Mutating a Minibinder Against a Histidine Phosphatase Family Protein

The target was a histidine phosphatase family protein from Verrucomicrobiota.

Target sequence: MKKRFVLCCFLVGLAFSSSFSQSTVFIVRHAEKADDSKDAELSEAGRARAEALANMLRDSKIGVICTTEFKRTQQTAAPLAKALGLTVTTLPAENQAALVAKLRASTATSLVVGHGNTIPDIIKALGITETVNIPDSDYDNLFVVVLGEKPYLIRLHYR

Starting binder sequence: MTLEEIEEFYEEMLDALRKKLRELRRKLRGRGANRPAIREGIREARRLIRAVERELRRLRRIMRSPNGEAYRKDYQEKVEKLGEKVLIFLD

The two are predicted to dock like this:
Amino acid sequence: MKKRFVLCCFLVGLAFSSSFSQSTVFIVRHAEKADDSKDAELSEAGRARAEALANMLRDSKIGVICTTEFKRTQQTAAPLAKALGLTVTTLPAENQAALVAKLRASTATSLVVGHGNTIPDIIKALGITETVNIPDSDYDNLFVVVLGEKPYLIRLHYR
Amino acid sequence: MTLEEIEEFYEEMLDALRKKLRELRRKLRGRGANRPAIREGIREARRLIRAVERELRRLRRIMRSPNGEAYRKDYQEKVEKLGEKVLIFLD
Repeated sequence: MKKRFVLCCFLVGLAFSSSFSQSTVFIVRHAEKADDSKDAELSEAGRARAEALANMLRDSKIGVICTTEFKRTQQTAAPLAKALGLTVTTLPAENQAALVAKLRASTATSLVVGHGNTIPDIIKALGITETVNIPDSDYDNLFVVVLGEKPYLIRLHYR
Repeated sequence: MTLEEIEEFYEEMLDALRKKLRELRRKLRGRGANRPAIREGIREARRLIRAVERELRRLRRIMRSPNGEAYRKDYQEKVEKLGEKVLIFLD
């Protein structure tokens, strides 16, 4: 009789065993740029896209926003950052390791605004084995990486 | 990456940068062009081309050396860093 009651207490304890960190990472390319300068700002179309991103993600419980040092990534994140009252974390575009370390350490849902031809490497560094390619004309990809023991990728598009 | 694969990556960077430079030169002659922005893009493309050409020459010297393989990890780190700068510029 005493062993049966002790077993019930241990089963309740096992019901609380381990929620692995399942942080979600949203990853987007910077929106459309206005010109061919070294550090171009967003075009009018790019600014509209940044607003669409903010509208889509405002209820996603994002607590961390990461961009690069380039205006186009910062301006893409800016409407959402303002809507959520968040300070944007700027990490050098060349320092992928620092970005990945921050994302893995975070318990919050994150948004990363990156560059179209470096995002595949970021996704791979997060443990995704699927190959990702972003055509040069595509600004509408929303990548969702769910971190954890077996990370996985969902690829969406937004308007 | 092998030293040969690293060399190929530098060559691909040059091909992409030279293609971009040709595109920018065509745009510079267009009507209504934002010429100051295009000229800035041209200057950056040329700067990156010179940087890649310099590293490619250094790599080819190492590849002809009997001890060239000892430098492979150093060159892998260099090509990855310069590759990211080139890819971001093209983006």

All structures and outcomes described here were predicted by a model, and none was checked by experiment.

The first step took the starting binder as its template and changed leucine 87 to lysine and aspartate 91 to leucine. Predicted binding was greatly reduced. In the template, Leu87 in the third helix lay against target Asn117 and hydrogen bonded to it through the backbone. Asp91, the binder's C-terminal residue, formed a salt bridge with target Arg29, hydrogen bonded to His30 and the backbone of Gly116, and rested against His30 and His115. The mutant could not be placed reliably on the target. Removing an acid from such polar surroundings was a likely cause, although the two mutations were not separated.

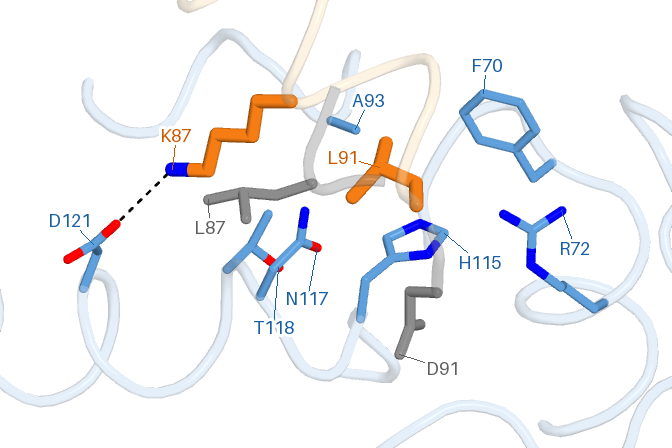
Leucine 87 to lysine and aspartate 91 to leucine, with old side chains in gray, new ones in orange, and target residues including Arg72, His115 and Asn117 in blue. In every panel, a dashed line is a polar contact in that particular model; the description keeps to bonds found in a majority of the models.

Changing lysine 85 to valine together with aspartate 91 to alanine also made predicted binding much weaker. Binder Lys85 had leaned on target Glu94, and the mutant had no dependable bound position. Alanine cannot form a salt bridge with target Arg29, which again cast suspicion on position 91, though valine, a poor helix former, may have contributed. The template was kept.

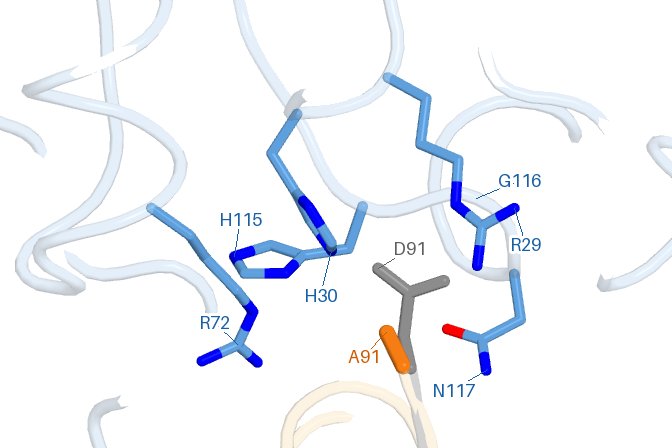
Aspartate 91 to alanine, overlaid on the template's pose, with target Arg29, His30, His115 and Gly116.

Mutating phenylalanine 9 to leucine left predicted binding essentially unchanged. Neither side chain at this position in the first helix made a consistent contact with the target, so the aromatic ring appeared dispensable. The mutation was not adopted.

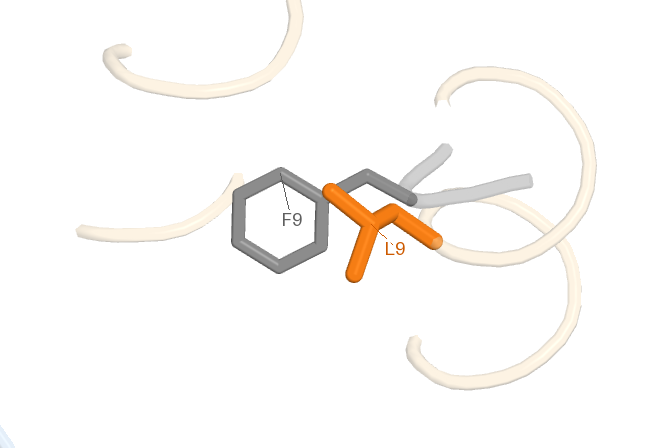
Phenylalanine 9 to leucine, with no target residue near enough to be shown.

The next step changed isoleucine 88 to alanine, and predicted binding was greatly improved. Ile88, in the third helix, had sat against target Phe70, Ala93 and His115, with its backbone hydrogen bonded to Arg72. Alanine gave up only the Ala93 contact. Elsewhere, the backbone of binder Asp91 gained a hydrogen bond to target Arg72, and binder Arg47 no longer lay near the similarly charged target Lys38, although binder Glu84 came close to another acid, target Asp121. The smaller side chain may have let the end of the helix seat more comfortably. This design became the template.

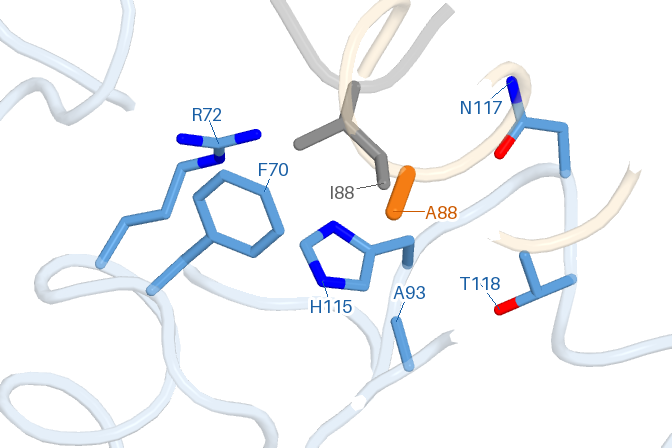
Isoleucine 88 to alanine, among target Phe70, Arg72, Ala93 and His115.

When methionine 1 to leucine was combined with glutamate 8 to leucine, predicted binding was much weaker. Neither the binder's N-terminal residue nor position 8 in its first helix touched the target consistently, before or after mutation. The contacts did not explain the loss, and the pair was discarded.

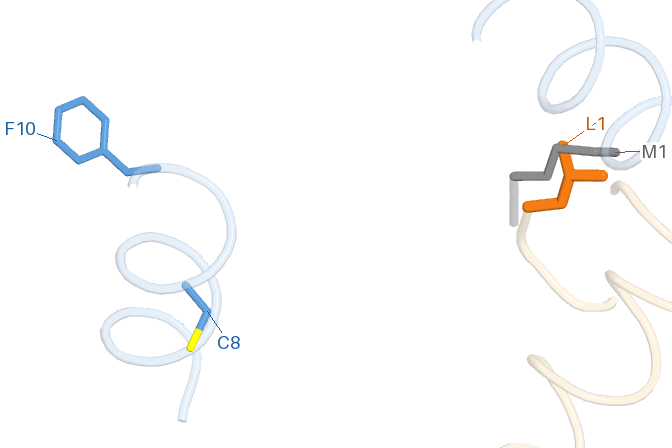
Methionine 1 to leucine, shown with target Cys8 and Phe10.

Changing glutamate 12 to tyrosine reduced predicted binding. This position in the first helix likewise had no lasting partner on the target with either residue. An indirect effect of losing surface charge was conceivable, but the interface offered no explanation, and Glu12 stayed.

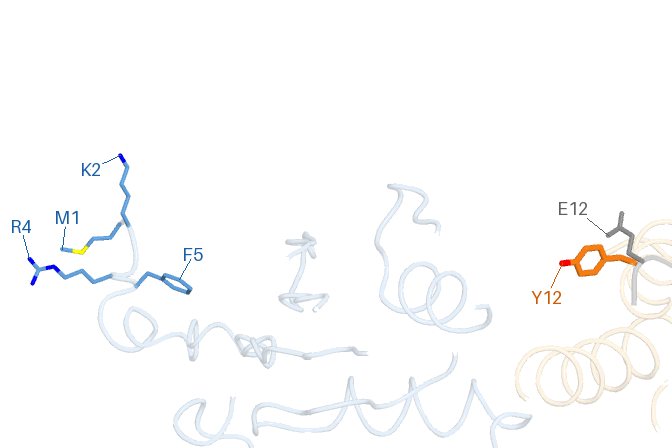
Glutamate 12 to tyrosine, shown with target Met1, Lys2, Arg4 and Phe5.

With the mutation of glutamate 84 to phenylalanine, predicted binding became stronger. Glu84, in the third helix, had lain against target Glu94 and near target Asp121, placing a negative charge in an acidic neighborhood. Phe84 kept the Glu94 contact and also packed against target Gln96, Thr118 and Asp121. The neutral ring probably relieved repulsion while covering more surface, though these two effects could not be told apart. Phe84 joined Ala88 in the template.

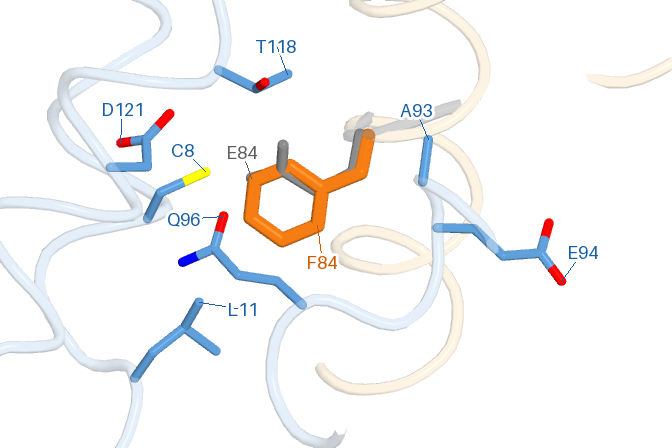
Glutamate 84 to phenylalanine, with target Glu94, Gln96, Thr118 and Asp121.

Mutating lysine 27 to phenylalanine sharply reduced predicted binding. Lys27 had reached from the first helix to form a salt bridge with Asp36 in a target loop, whereas Phe27 only grazed that residue. The contrast with position 84 was instructive: there the ring had replaced a charge that clashed with the target, but here it removed a complementary one, which probably accounted for the loss. Lys27 was retained.

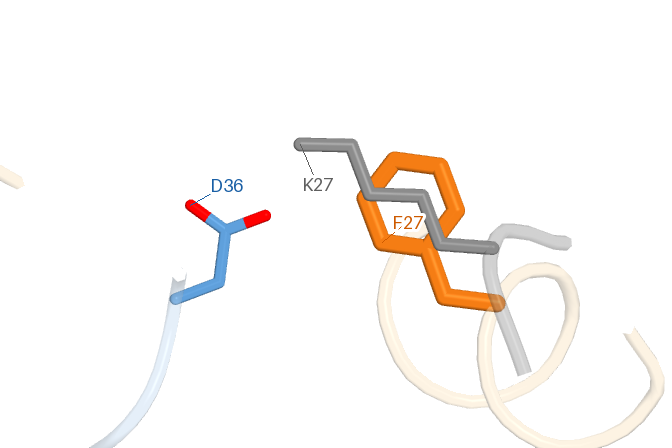
Lysine 27 to phenylalanine, beside target Asp36.

The following step changed alanine 37 to glutamate, and predicted binding was far weaker. Binder Ala37, in the second helix, had nestled against Asp35 and Ser37 of the same target loop. No reliable complex emerged for the mutant, so its contacts could not be read. A longer side chain plausibly crowded the loop, and its negative charge would have been unwelcome beside target Asp35.

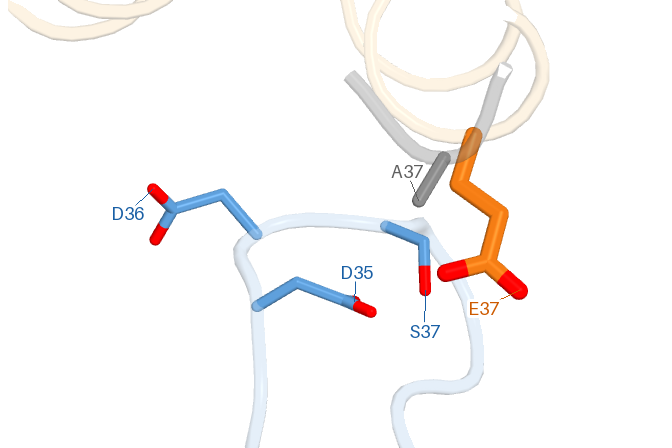
Alanine 37 to glutamate, with target Asp35, Asp36 and Ser37.

Changing alanine 37 to serine also reduced predicted binding, though less severely. The serine touched target Asp35 and Ser37 just as alanine had, so the contacts alone did not account for the difference. Its hydroxyl gained no hydrogen bond to the target and may simply have added bulk and polarity in a confined space.

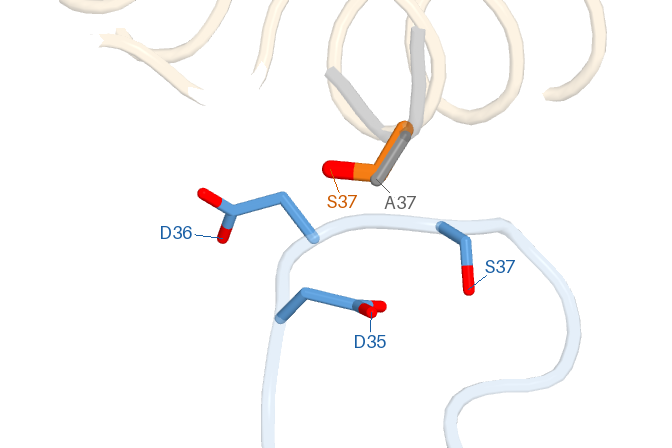
Alanine 37 to serine, with target Asp35, Asp36 and Ser37.

After the mutation of alanine 37 to histidine, predicted binding was greatly reduced. His37 packed against target Asp35 and hydrogen bonded to it, and binder Lys20 gained a salt bridge with target Asp36. However, position 37 lost touch with target Ser37, binder Glu40 lost its hydrogen bond to the backbone of target Lys38, and binder Phe84 parted from target Thr118. The ring may have bought its new bond by shifting the binder. All three replacements suggested that the site had little room beyond a methyl group, and Ala37 remained.

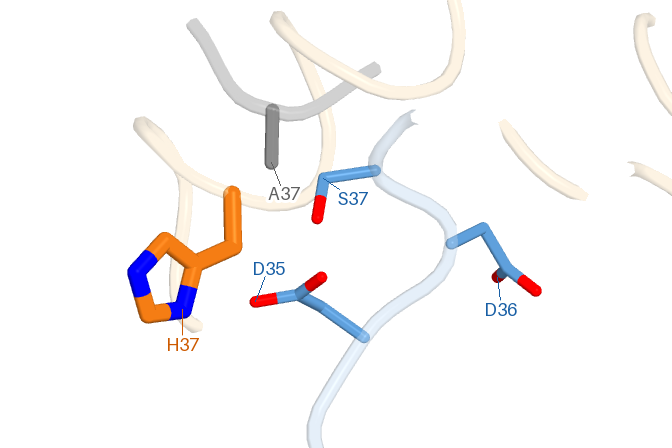
Alanine 37 to histidine, with target Asp35, Asp36 and Ser37.

Pairing glutamate 40 to aspartate with lysine 85 to alanine improved predicted binding. In the second helix, Asp40 preserved the hydrogen bond to the backbone of target Lys38, but packed against target Ser37 instead of Lys38. In the third helix, Ala85 only brushed target Glu94, as Lys85 had in this template. The shorter acid may have fitted the loop better, or alanine may have steadied its helix, but neither mutation was tested alone. Both were carried into the template.

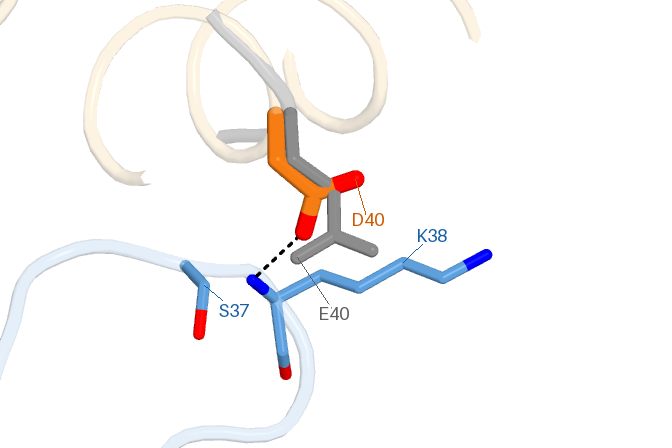
Glutamate 40 to aspartate, beside target Ser37 and Lys38.

Changing aspartate 91 to glycine made predicted binding much weaker. Gly91 still hydrogen bonded through its backbone to target Arg29, His30 and Gly116, but the salt bridge and the packing against the histidines were gone. The effects spread along the third helix: binder Leu87 lost its backbone hydrogen bond to target Asn117 and its contact with Thr118, and binder Ala88 left target Phe70. This single mutation isolated the importance of the Asp91 side chain, which seemed to anchor its neighbors as well. The template stood.

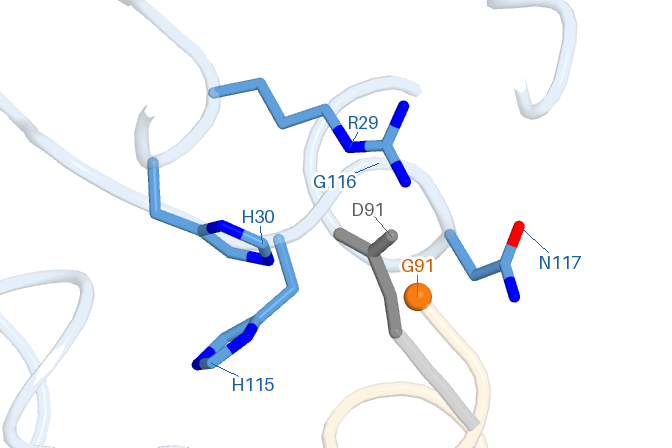
Aspartate 91 to glycine, with target Arg29, His30, His115, Gly116 and Asn117.

Next came aspartate 40 to asparagine, which greatly reduced predicted binding. Asn40 kept the hydrogen bond to the backbone of target Lys38 and touched both Ser37 and Lys38, while binder Asp91 lost its backbone hydrogen bond to target Arg72. Asparagine resembles aspartate in shape but is neutral. Since both earlier residues here were acids, attraction to the positive target Lys38 probably mattered, even without a modelled salt bridge. Asp40 was kept.

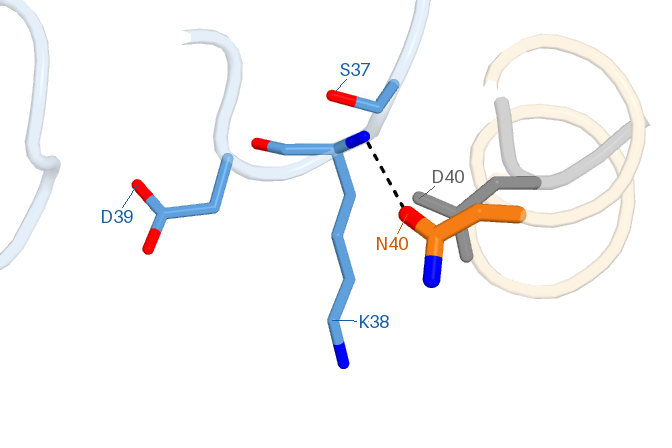
Aspartate 40 to asparagine, with target Ser37, Lys38 and Asp39.

On mutation of isoleucine 38 to valine, predicted binding was about the same. Both side chains, in the second helix, made only glancing contact with target Asp36. New packing appeared between binder Lys27 and target Asp36, and from binder Asp40 and Phe89 to target Lys38, but it brought no clear benefit, and the template did not change.

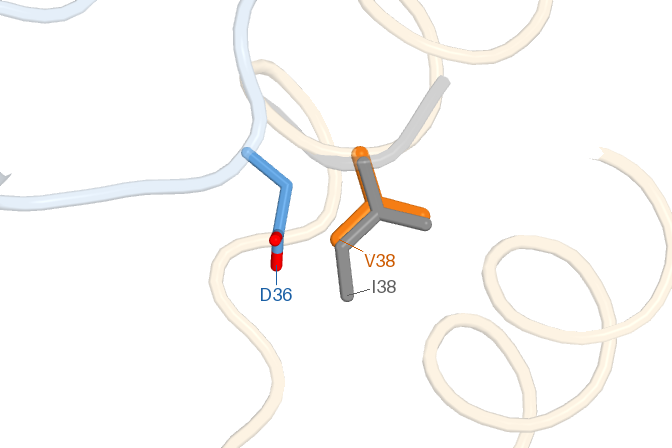
Isoleucine 38 to valine, near target Asp36.

Changing leucine 90 to isoleucine also left predicted binding effectively unchanged. Leu90, at the end of the third helix, had skimmed target Asn117, and Ile90 lightly touched Lys33 as well. Binder Lys81 and Phe89 gained contacts with target Glu94 and Lys38, respectively, and the backbone of binder Ala88 hydrogen bonded to target His115. This peripheral position appeared to accept either isomer, and leucine stayed.

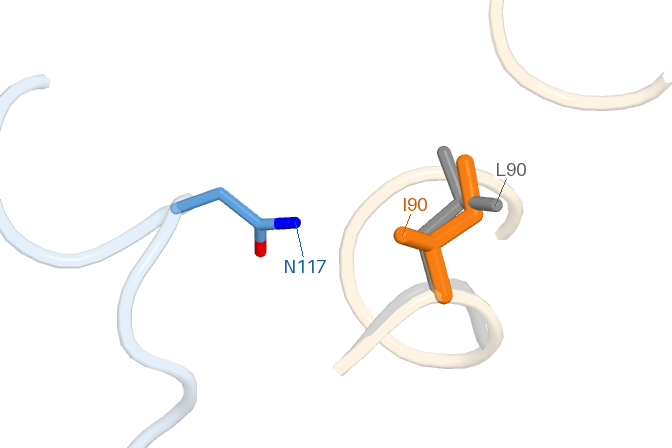
Leucine 90 to isoleucine, near target Asn117.

Mutating aspartate 91 to histidine gave far weaker predicted binding. The mutant had no trustworthy position on the target. Histidine can form hydrogen bonds, but it is larger than aspartate and lacks a negative charge, so it presumably could not take over the network around target Arg29, His30 and Gly116. It was rejected.

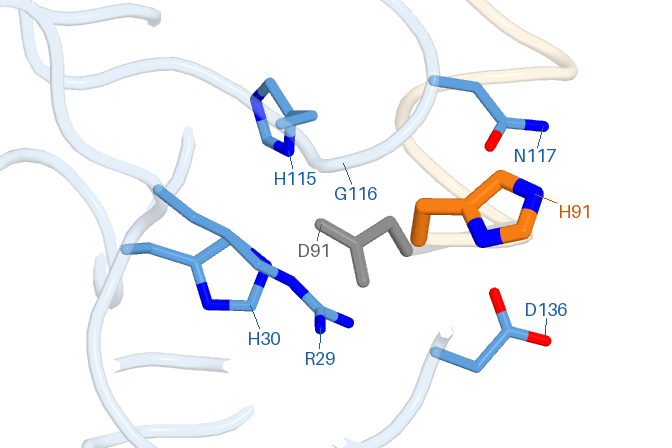
Aspartate 91 to histidine, with target Arg29, His30, His115 and Asp136.

With aspartate 91 to tyrosine, predicted binding was again greatly reduced, and the bound arrangement was uncertain. The bulky phenol offered no charge to pair with target Arg29. Because both smaller and larger replacements had fared poorly, loss of the side-chain carboxylate was the simplest common explanation. Asp91 remained.

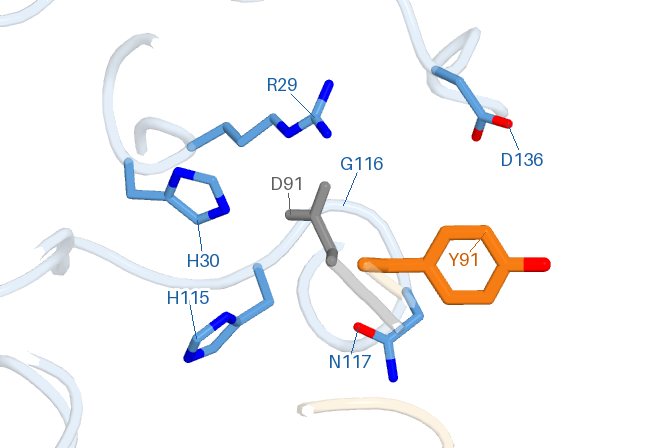
Aspartate 91 to tyrosine, with target Arg29, His30, His115 and Asp136.

The best design overall therefore carried glutamate 40 to aspartate, glutamate 84 to phenylalanine, lysine 85 to alanine and isoleucine 88 to alanine. Its predicted binding was much stronger than that of the starting binder, and its interface was modelled with confidence.

Final binder sequence: MTLEEIEEFYEEMLDALRKKLRELRRKLRGRGANRPAIRDGIREARRLIRAVERELRRLRRIMRSPNGEAYRKDYQEKVEKLGFAVLAFLD

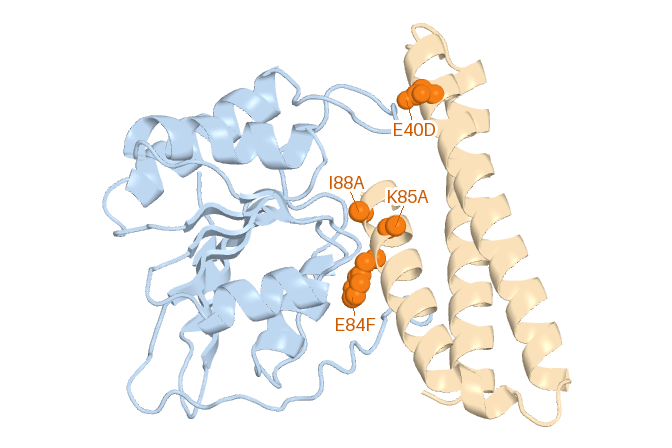
The whole final complex, with the target in pale blue, the binder in pale orange, and side chains that differ from the start as orange spheres.

Taken together, the predictions favored a binder that engaged two regions of the target. At the binder's C-terminal end, they called for aspartate at position 91, facing target Arg29, His30, His115 and Gly116. Alanine suited position 88, against target Phe70 and His115, much better than isoleucine, and phenylalanine suited position 84, beside target Glu94 and Asp121, better than an acid. Binder Leu87 contacted target Asn117 and Thr118, although it was never varied alone.

Along the target loop from Asp35 to Lys38, the predictions favored lysine at binder position 27 to pair with target Asp36, alanine at position 37 for a close fit, and an acid at position 40 near target Lys38, with aspartate preferred when accompanied by Ala85. They argued against replacing Asp91, removing the charge at 27 or 40, or enlarging residue 37. Conservative hydrophobic exchanges at binder positions 9, 38 and 90 made little difference, while the losses from mutating positions 1 and 8 together, and position 12 alone, warned that residues without steady target contacts were not necessarily free to change.